# An Antibody Fv at a Tryptophan and Arginine Surface

A single tryptophan, closely followed in sequence by two arginines, gives this site its character: a broad aromatic surface beside concentrated positive charge. It belongs to a DUF2591 domain-containing protein from Chromatiales. The binder is an antibody Fv, whose heavy and light chains are called HC and LC. Structures and outcomes alike come from a prediction model; nothing here was measured in a laboratory.

Target sequence: MNELEGTELDEAVARVLGVEPGAAYSTDWTHGGPLIDRFAIHLSGPEARVHRNGGPNAGWGQSGAWTCTSWRLRKADGHRAMGWHQTSPLAAAMRLVAECALSANVI

Starting binder sequence: VH: DVQLQESGPSLVKPSQTLSLTCSVTGDSISKYSYSWIRKFPGNRLEYMGYVAFNGITNYNPSLKSRISITRDTSKNQYYLDLNSVTTEDTATYYCANDNFSYWGQGTLVTVSA VL: DIVLTQSPATLSVTPGNSVSLSCRASQSVRNYLHWYQQKSHESPRLLIKAASTLASGIPSRFSGSGSGTDFTLSINSVETEDFGMYFCQQDYTPPVTFGGGTKLEIK

Modelled complex:
Amino acid sequence: MNELEGTELDEAVARVLGVEPGAAYSTDWTHGGPLIDRFAIHLSGPEARVHRNGGPNAGWGQSGAWTCTSWRLRKADGHRAMGWHQTSPLAAAMRLVAECALSANVI
Amino acid sequence: DVQLQESGPSLVKPSQTLSLTCSVTGDSISKYSYSWIRKFPGNRLEYMGYVAFNGITNYNPSLKSRISITRDTSKNQYYLDLNSVTTEDTATYYCANDNFSYWGQGTLVTVSA
Amino acid sequence: DIVLTQSPATLSVTPGNSVSLSCRASQSVRNYLHWYQQKSHESPRLLIKAASTLASGIPSRFSGSGSGTDFTLSINSVETEDFGMYFCQQDYTPPVTFGGGTKLEIK
Repeated sequence: MNELEGTELDEAVARVLGVEPGAAYSTDWTHGGPLIDRFAIHLSGPEARVHRNGGPNAGWGQSGAWTCTSWRLRKADGHRAMGWHQTSPLAAAMRLVAECALSANVI
Repeated sequence: DVQLQESGPSLVKPSQTLSLTCSVTGDSISKYSYSWIRKFPGNRLEYMGYVAFNGITNYNPSLKSRISITRDTSKNQYYLDLNSVTTEDTATYYCANDNFSYWGQGTLVTVSA
Repeated sequence: DIVLTQSPATLSVTPGNSVSLSCRASQSVRNYLHWYQQKSHESPRLLIKAASTLASGIPSRFSGSGSGTDFTLSINSVETEDFGMYFCQQDYTPPVTFGGGTKLEIK
């Protein structure tokens, strides 16, 4: 899911939503933006400080990408999903949506 | 089966940093996010935050810049650091997995001069 | 922050009787409301997820109902092992918050 782009990503989002494909969710804010609001998606930019590994005194850096989370969305197995895209916050958010299962989530 | 175990000092002085470790067995922490939760005297629970498998953090705004959650996948451990503690940080601290189906036993930390 | 108000604070019951515990949210959390049991000297144990879904391994005498702002945990025919604290928790609107708890004790 976090490798999808363009039309393939948009179709994956439509499948999660249970709607007809065709909307440009990942490239048109008028389509994807309402989903960010609906699912309360939190976006974090490429300069955000993150900890990758190595305990409290090592492994700090910048994310280098747009990343996102949502408490309202979960994968089919109930675990938390994350969205990631090197340059596009909208694509990162739609990758998050595409990884989740609404029937498994509490919406 | 997944098991979580908190460890660290039981007594911390005001203004110091509270540092705790969550050791995880039965699964690799590199695939999942893990959380810290604390329970104050009087049974009030507070969600503190998580660090995700890709390093992204999500902290309760009430803790702001005082909190840091980190990990070491070679030791299969999470860490909590809470800076500038006061007696109001006295609580039992728990680590838990991302869907809250597994919790550690809890460790009581008292902040006292 | 969403405040979850649990009532009563303490509920005394004779084993074999049935009880209902209340959790009221300060604003809608839809069905993103979960219930935990915590016995003395133990960690919390997930009982009910998504307002009404019984967690794995939880006896069928436990059930949950409600949506929006008003939620109920019911215990049919209380057993001696059920005494302890009960907490509700929401993850609809960050930050995650918990109720103040209801203590279930022997009458």

## The starting interface

Numbering is sequential along each chain, not a standard antibody scheme. Binder residues carry an HC or LC label; residues without one belong to the target.

The tryptophan is Trp71. In the starting model, HC Tyr47, HC Tyr50, HC Phe100, LC Asp91 and LC Val96 all lie against it. LC Asp91 also forms a salt bridge with Arg74, while LC Tyr32 and LC Tyr92 rest on Arg72. HC Asp98 hydrogen-bonds to His79 and lies against Arg80. On the other flank, HC Gly55 and the framework stretch HC Thr70 to Thr73 line the target from His51 to Pro56.

## The light-chain edge at Arg72

The first variant is HC Tyr32His / LC Tyr32Val / LC Ala50Gln. HC Tyr32, in CDR-H1, lies against His79. LC Tyr32, in CDR-L1, covers Arg72 and Val106 and hydrogen-bonds to the backbone of Arg72. LC Ala50, in CDR-L2, has no steady contact. Predicted affinity falls, so the starting design remains the running best. HC His32 stays on His79, but LC Val32 loses its target contacts and LC Gln50 gains none. Valine lacks tyrosine's ring and hydroxyl, which may contribute, though the three substitutions are not separated.

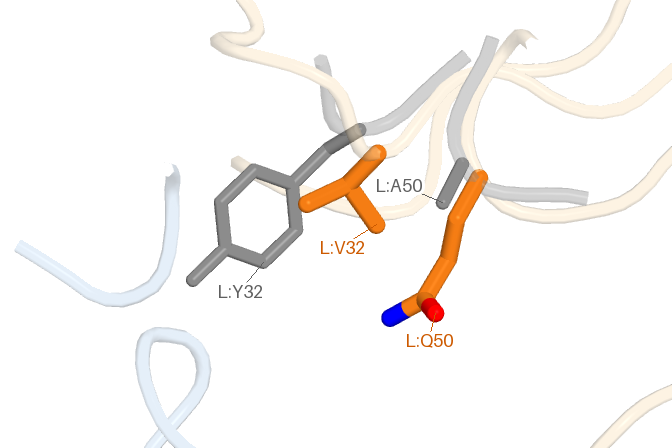
LC Tyr32Val and LC Ala50Gln, with old side chains in gray and new ones in orange; no target residue, which would be blue, is close enough to be drawn. Dashes in these pictures mark polar contacts in a single prediction; a bond that most other predictions lack is treated as absent in the text.

Next comes LC Asn31Arg / LC Tyr32Leu / LC Tyr92Asp. LC Asn31 touches Val106, LC Tyr32 is as before, and LC Tyr92, in CDR-L3, rests on Arg72 while its backbone hydrogen-bonds to that residue. The variant comes out far behind in the prediction and is not kept. LC Leu32 shifts to Asn105, LC Arg31 finds no steady partner, and LC Asp92 has only slight contact with Trp71. LC Arg30 also moves close to Arg72, setting like charges together. Losing two aromatic side chains probably hurts, but the shares are unknown.

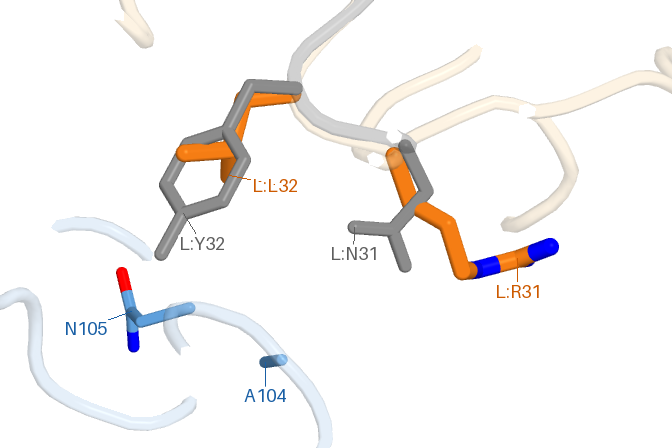
LC Tyr32Leu and LC Asn31Arg near target residues Ala104 and Asn105.

## The two third loops

HC Asn99Phe / LC Tyr92Asn changes both CDR3 loops. HC Asn99 lightly contacts Arg74, Gly78 and His79; LC Tyr92 still holds Arg72. Binding is predicted to weaken greatly, and the running best stands. The model gives no trustworthy placement for this variant, so its new contacts cannot be read. Asparagine does lack the aromatic ring of LC Tyr92, a plausible part of the loss.

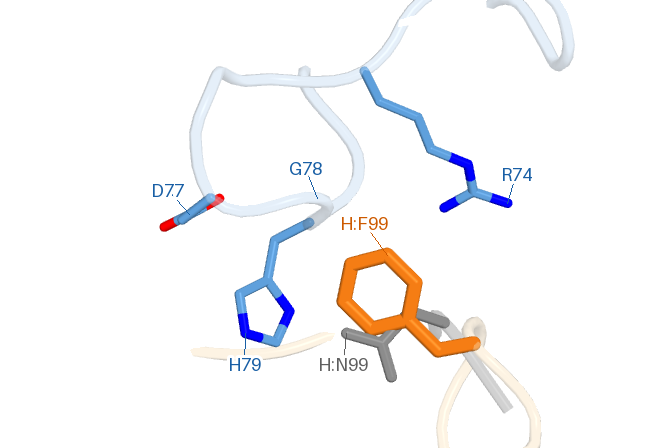
HC Asn99Phe near target residues Arg74, Asp77, Gly78 and His79.

LC Tyr92Asp is now tried alone, replacing the ring on Arg72 with a small, negatively charged side chain. Predicted affinity falls sharply, and the substitution is dropped. LC Asp92 keeps only slight contact with Trp71 and Arg72. Elsewhere, HC Phe100 leaves Trp71, HC Tyr50 leaves Arg80, and LC Arg30 again crowds Arg72. Opposite charge apparently does not replace the tyrosine's larger aromatic surface here.

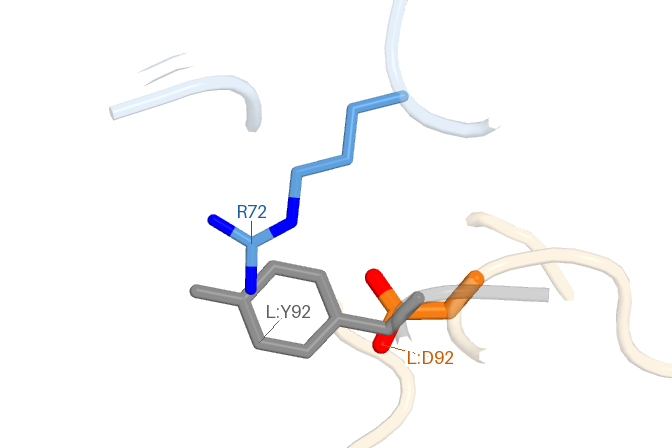
LC Tyr92Asp beside target residue Arg72.

## From Met82 across to Trp71

The variant HC Asn54Leu / LC Thr93Ser / LC Val96Ile touches both sides of the interface. HC Asn54, in CDR-H2, lies against Met82. In CDR-L3, LC Thr93 has slight contact with Arg72, and LC Val96 sits on Trp71. The prediction puts this variant about level with the running best, which is kept. LC Ile96 holds Trp71, as expected of one aliphatic side chain replacing another. HC Leu54 gives up Met82 for slight contacts with Val50, Ser63, Ala65 and Thr67. HC Gly55 loses its hydrogen bond to His51, while HC Phe53 gains Trp84; such gains and losses may roughly cancel.

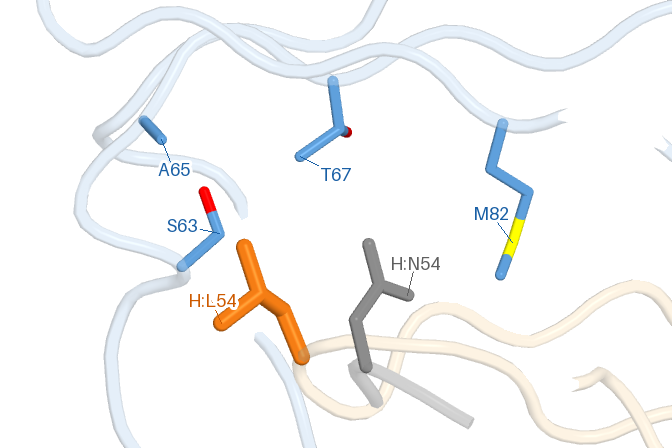
HC Asn54Leu near target residues Ser63, Ala65, Thr67 and Met82.

LC Ala50Phe / LC Asp91Tyr / LC Tyr92Arg returns to the light chain. LC Ala50 has no steady contact, LC Asp91 lies on Trp71 and pairs with Arg74, and LC Tyr92 rests on Arg72. This one falls far behind in the prediction and goes no further. The resulting pose is too uncertain to interpret. Charge offers a likely reason: the negative partner of Arg74 disappears, and a positive side chain is introduced where Arg72 is contacted. The three effects remain entangled.

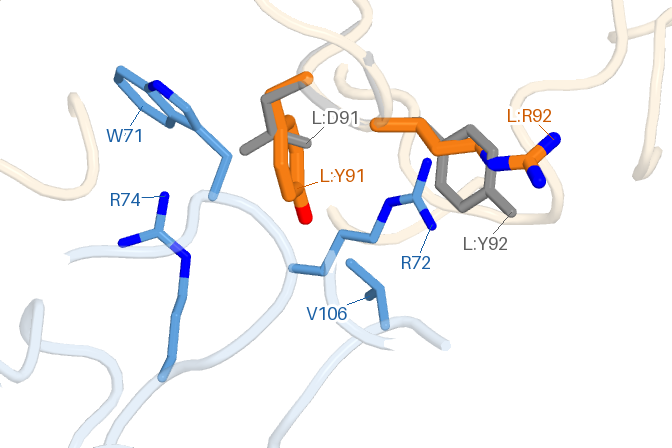
LC Tyr92Arg and LC Asp91Tyr near target residues Trp71, Arg72, Arg74 and Val106.

## Heavy-chain loops and the CDR-L1 tyrosine

HC Asn58Trp / HC Asn99His / LC Tyr32Glu spans three loops. HC Asn58, in CDR-H2, has no steady contact; HC Asn99 has its light contacts around His79; LC Tyr32 covers Arg72 and Val106. Binding is predicted to be much weaker, leaving the running best unchanged. No reliable contacts emerge. Glutamate could attract Arg72, but it lacks the aromatic ring, which may matter more. The variant cannot show which substitution does the damage.

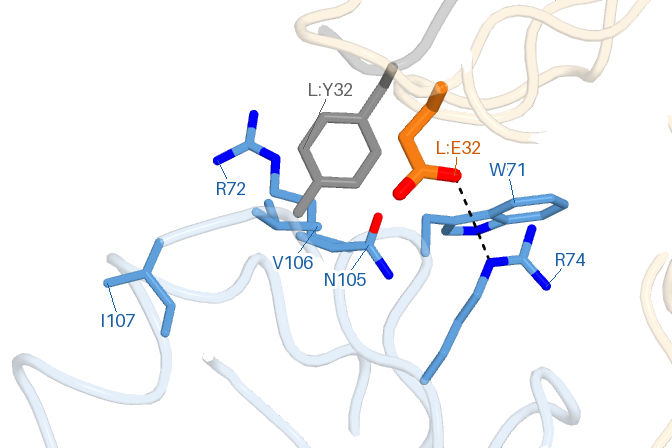
LC Tyr32Glu near target residues Trp71, Arg72, Arg74, Asn105, Val106 and Ile107.

HC Phe53Leu / HC Asn99Glu stays on the heavy chain. HC Phe53, in CDR-H2, lies against Met82, and HC Asn99 again makes slight contacts with Arg74, Gly78 and His79. Here too the predicted loss is large, and neither substitution is retained. With the placement unclear, the contacts do not explain why. Negative charge near Arg74 might look favorable on paper, yet it brings no predicted benefit in this pair.

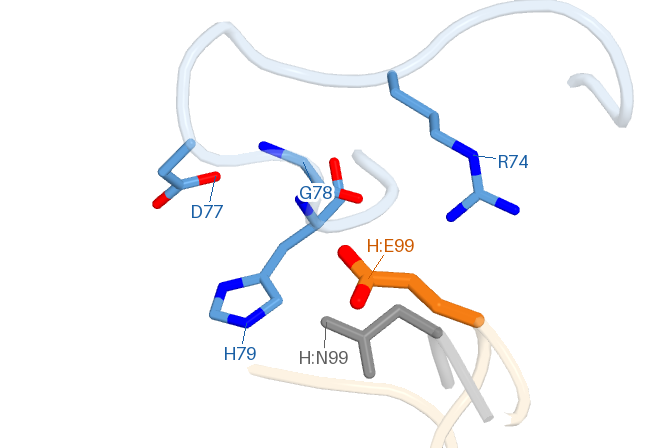
HC Asn99Glu near target residues Arg74, Asp77, Gly78 and His79.

## The acid between Trp71 and Arg74

LC Asp91Gly stands alone. The aspartate both touches Trp71 and forms the salt bridge with Arg74; glycine has no side chain to do either. Predicted affinity drops steeply, so LC Asp91 stays. The model cannot settle on a pose for the variant, but losing the negative charge opposite Arg74 is a likely cause.

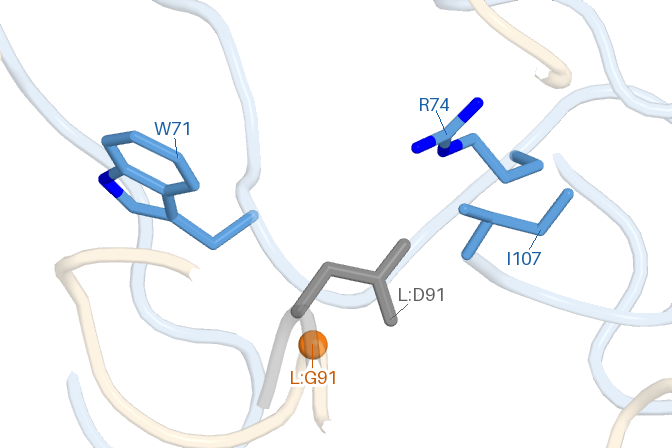
LC Asp91Gly near target residues Trp71, Arg74 and Ile107.

HC Asn99Gly / HC Phe100Leu / LC Asn31Arg follows. HC Asn99 has its slight contacts, HC Phe100 in CDR-H3 lies on Trp71, and LC Asn31 touches Val106. The variant is predicted to bind far less well and is set aside. None of the three new side chains makes steady contact, and LC Asp91 also leaves Trp71. Exchanging an aromatic side chain for leucine may weaken the hold on Trp71, although the combination hides its share.

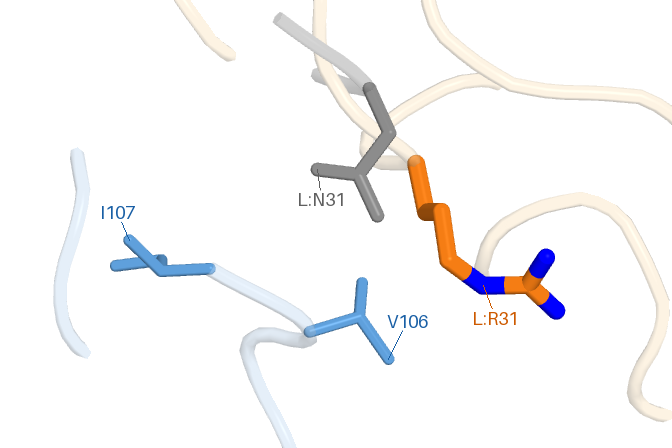
LC Asn31Arg near target residues Val106 and Ile107.

## The tip of CDR-L1 and the His79 side

LC Asn31Pro tests one CDR-L1 position where asparagine lies against Val106. The prediction places it far behind, and the running best holds. LC Pro31 still has slight contact with Asn105 and Val106, but HC Phe100 and LC Asp91 both lose Trp71. That distant loss is a plausible source of the drop; the contacts do not show how the proline leads to it.

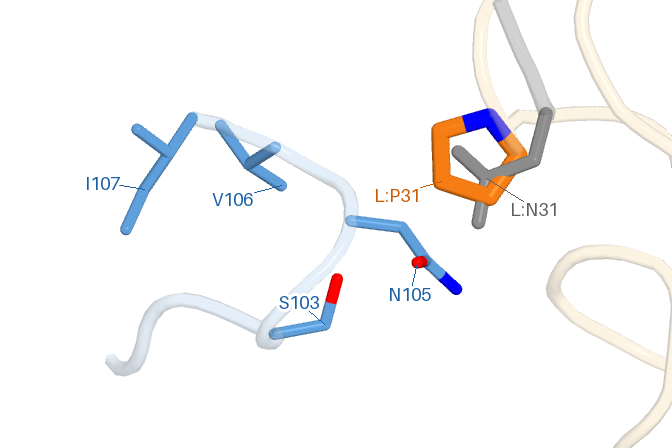
LC Asn31Pro near target residues Ser103, Asn105, Val106 and Ile107.

HC Tyr32Ile / LC Tyr32Phe changes a tyrosine in each chain. HC Tyr32 rests on His79; LC Tyr32 covers Arg72 and Val106 and hydrogen-bonds to the Arg72 backbone. The pair comes out ahead in the prediction, and both substitutions are carried forward. HC Ile32 remains on His79. LC Phe32 keeps Arg72 and Val106 without that hydrogen bond, suggesting that the retained aromatic ring carries much of this contact. HC Thr57 also reaches Trp60. The pair's separate effects are unknown.

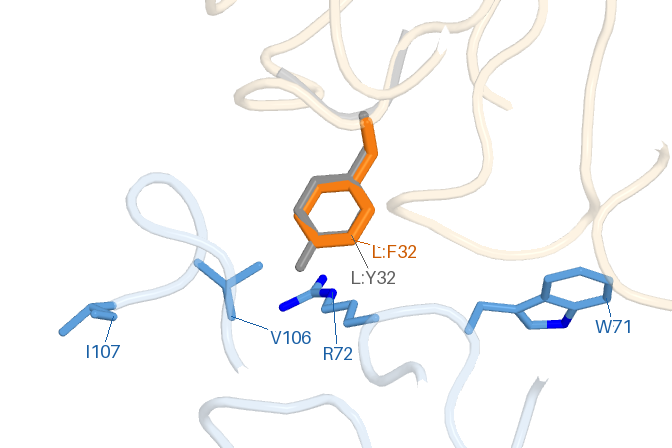
LC Tyr32Phe near target residues Trp71, Arg72, Val106 and Ile107.

HC Ile29Val is a single substitution in CDR-H1, at a position with no steady target contact in the new running best. Predicted affinity rises, and the valine is kept. HC Val29 now lies against His79 beside HC Ile32. The added nonpolar contact may account for the gain, which belongs to this substitution alone.

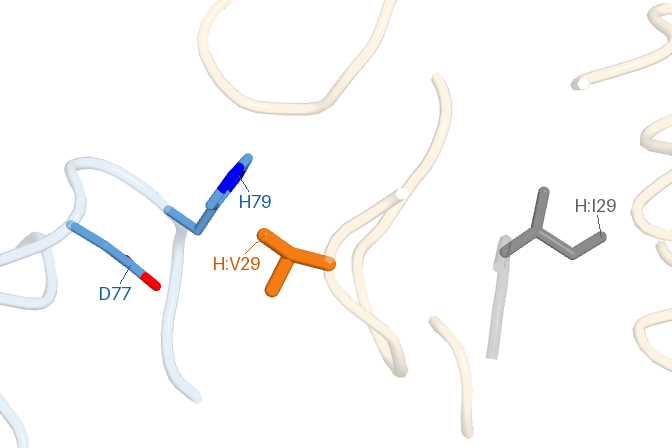
HC Ile29Val near target residues Asp77 and His79.

## CDR-L1, CDR-L2 and the outer edge of CDR-H2

LC Phe32Asp, also tested singly, puts an acid where the phenylalanine covers Arg72 and Val106. It is predicted to weaken binding severely, and LC Phe32 stays in the running best. No dependable pose results. Aspartate is smaller and has no aromatic ring; its charge, though opposite to that of Arg72, evidently does not compensate in the model.

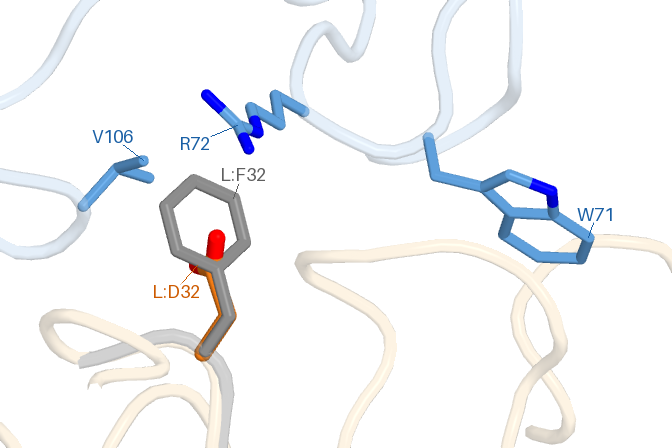
LC Phe32Asp near target residues Trp71, Arg72 and Val106.

LC Thr53His moves to CDR-L2, where the threonine has only slight contact with Asn105. Even so, predicted affinity falls by a large margin, and the threonine is retained. Histidine is bulkier, which might be hard to accommodate, but the uncertain pose leaves the result essentially unexplained.

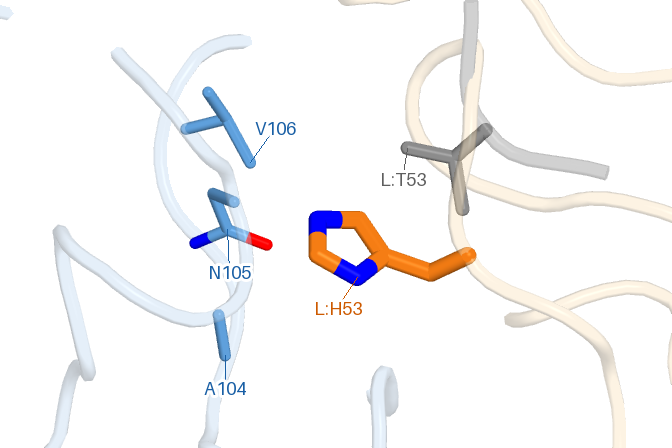
LC Thr53His near target residues Ala104, Asn105 and Val106.

HC Asn58Gln / LC Asn31Ser / LC Phe32Tyr comes next. HC Asn58 has no steady contact. LC Asn31 now hydrogen-bonds to the Asn105 backbone and touches Val106, while LC Phe32 rests on Arg72 and Val106. The variant is predicted to strengthen binding, and all three substitutions are adopted. HC Gln58 hydrogen-bonds to His42 and Thr69. LC Tyr32, the starting residue restored, regains its hydrogen bond to the Arg72 backbone. LC Ser31 makes no steady contact, but neighboring LC Arg30 hydrogen-bonds to the Ile107 backbone. The new polar contacts probably help, though their contributions are not separated.

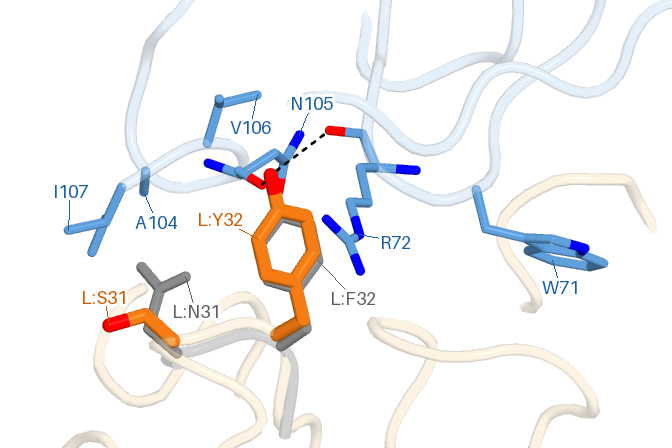
LC Phe32Tyr and LC Asn31Ser near target residues Trp71, Arg72, Ala104, Asn105, Val106 and Ile107.

HC Val29Ile / HC Gln58Asn restores the starting residue at two positions. HC Val29 lies on His79, and HC Gln58 bonds to His42 and Thr69. Predicted affinity falls, so valine and glutamine remain. HC Ile29 loses steady contact, and HC Asn58 only grazes His42. Asparagine's shorter side chain may explain the latter, but the pair does not reveal how much each reversal costs.

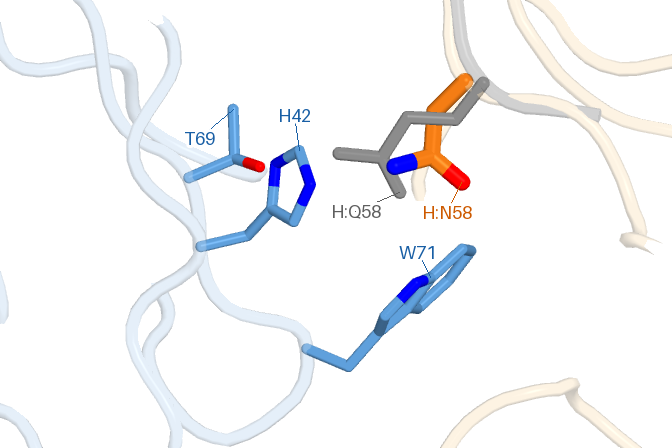
HC Gln58Asn near target residues His42, Thr69 and Trp71.

HC Ile56Trp / HC Asp98Ser / LC Arg30Trp touches three contact points. HC Ile56 lies against Val50; HC Asp98 hydrogen-bonds to His79 and the Arg80 backbone; LC Arg30 bonds to the Ile107 backbone. The variant lands far behind in the prediction, and the running best is unchanged. Its pose is not reliable enough to read. Serine removes the negative charge beside Arg80, a likely but unisolated contributor.

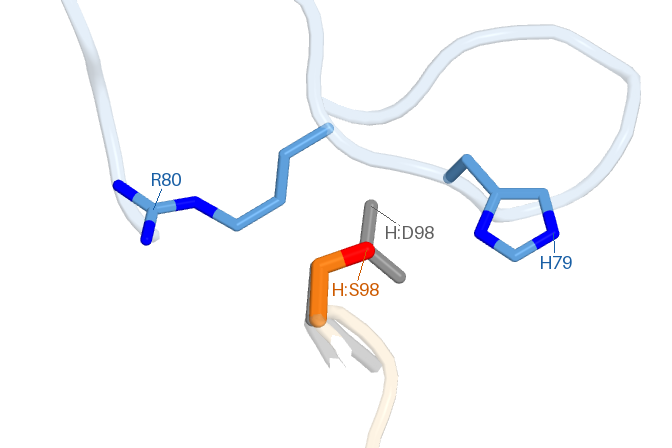
HC Asp98Ser near target residues His79 and Arg80.

## The best predicted design

The overall best is the variant that introduced HC Gln58 and LC Ser31 and restored LC Tyr32. It differs from the start by HC Ile29Val, HC Tyr32Ile, HC Asn58Gln and LC Asn31Ser, and its predicted affinity is far higher.

Best binder sequence: VH: DVQLQESGPSLVKPSQTLSLTCSVTGDSVSKISYSWIRKFPGNRLEYMGYVAFNGITQYNPSLKSRISITRDTSKNQYYLDLNSVTTEDTATYYCANDNFSYWGQGTLVTVSA VL: DIVLTQSPATLSVTPGNSVSLSCRASQSVRSYLHWYQQKSHESPRLLIKAASTLASGIPSRFSGSGSGTDFTLSINSVETEDFGMYFCQQDYTPPVTFGGGTKLEIK

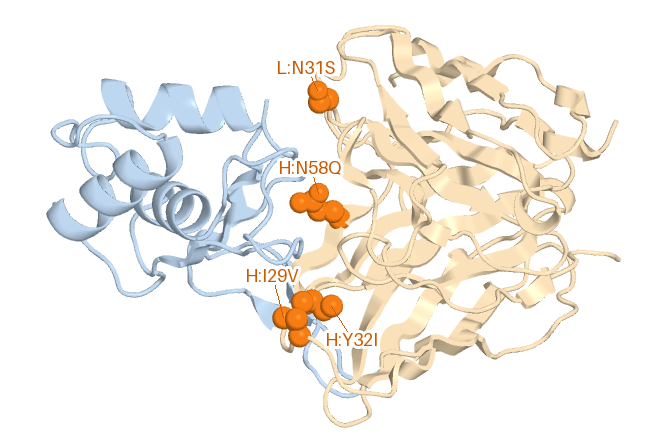
The whole complex, with the target in pale blue, the binder in pale orange and the side chains changed from the start as orange spheres.

## What this target wants from a binder

The predictions favor an aromatic and acidic grip on the Trp71 and arginine region. At LC position 32, tyrosine and phenylalanine both appear in favorable variants, while every aliphatic or acidic replacement tried accompanies a loss; aspartate does so alone. LC position 92 favors tyrosine: aspartate is clearly poor by itself, and asparagine and arginine fare badly in combinations. LC position 91 favors aspartate, which can pair with Arg74.

Around His79, small nonpolar side chains look suitable: valine at HC 29 has support on its own, isoleucine at HC 32 only as part of a pair. At HC 58, glutamine is favored for its polar reach to His42 and Thr69, again without isolated proof. HC Asp98 and HC Phe100 are best kept, a cautious lesson because their replacements were tested only in combinations.

The predictions advise against proline at LC 31 and histidine at LC 53. Arginine at LC 31 also fares badly, but only in company, while serine is tolerated in a favorable combination. Opposite charge alone is not enough beside Arg72; the aromatic surface appears to matter more.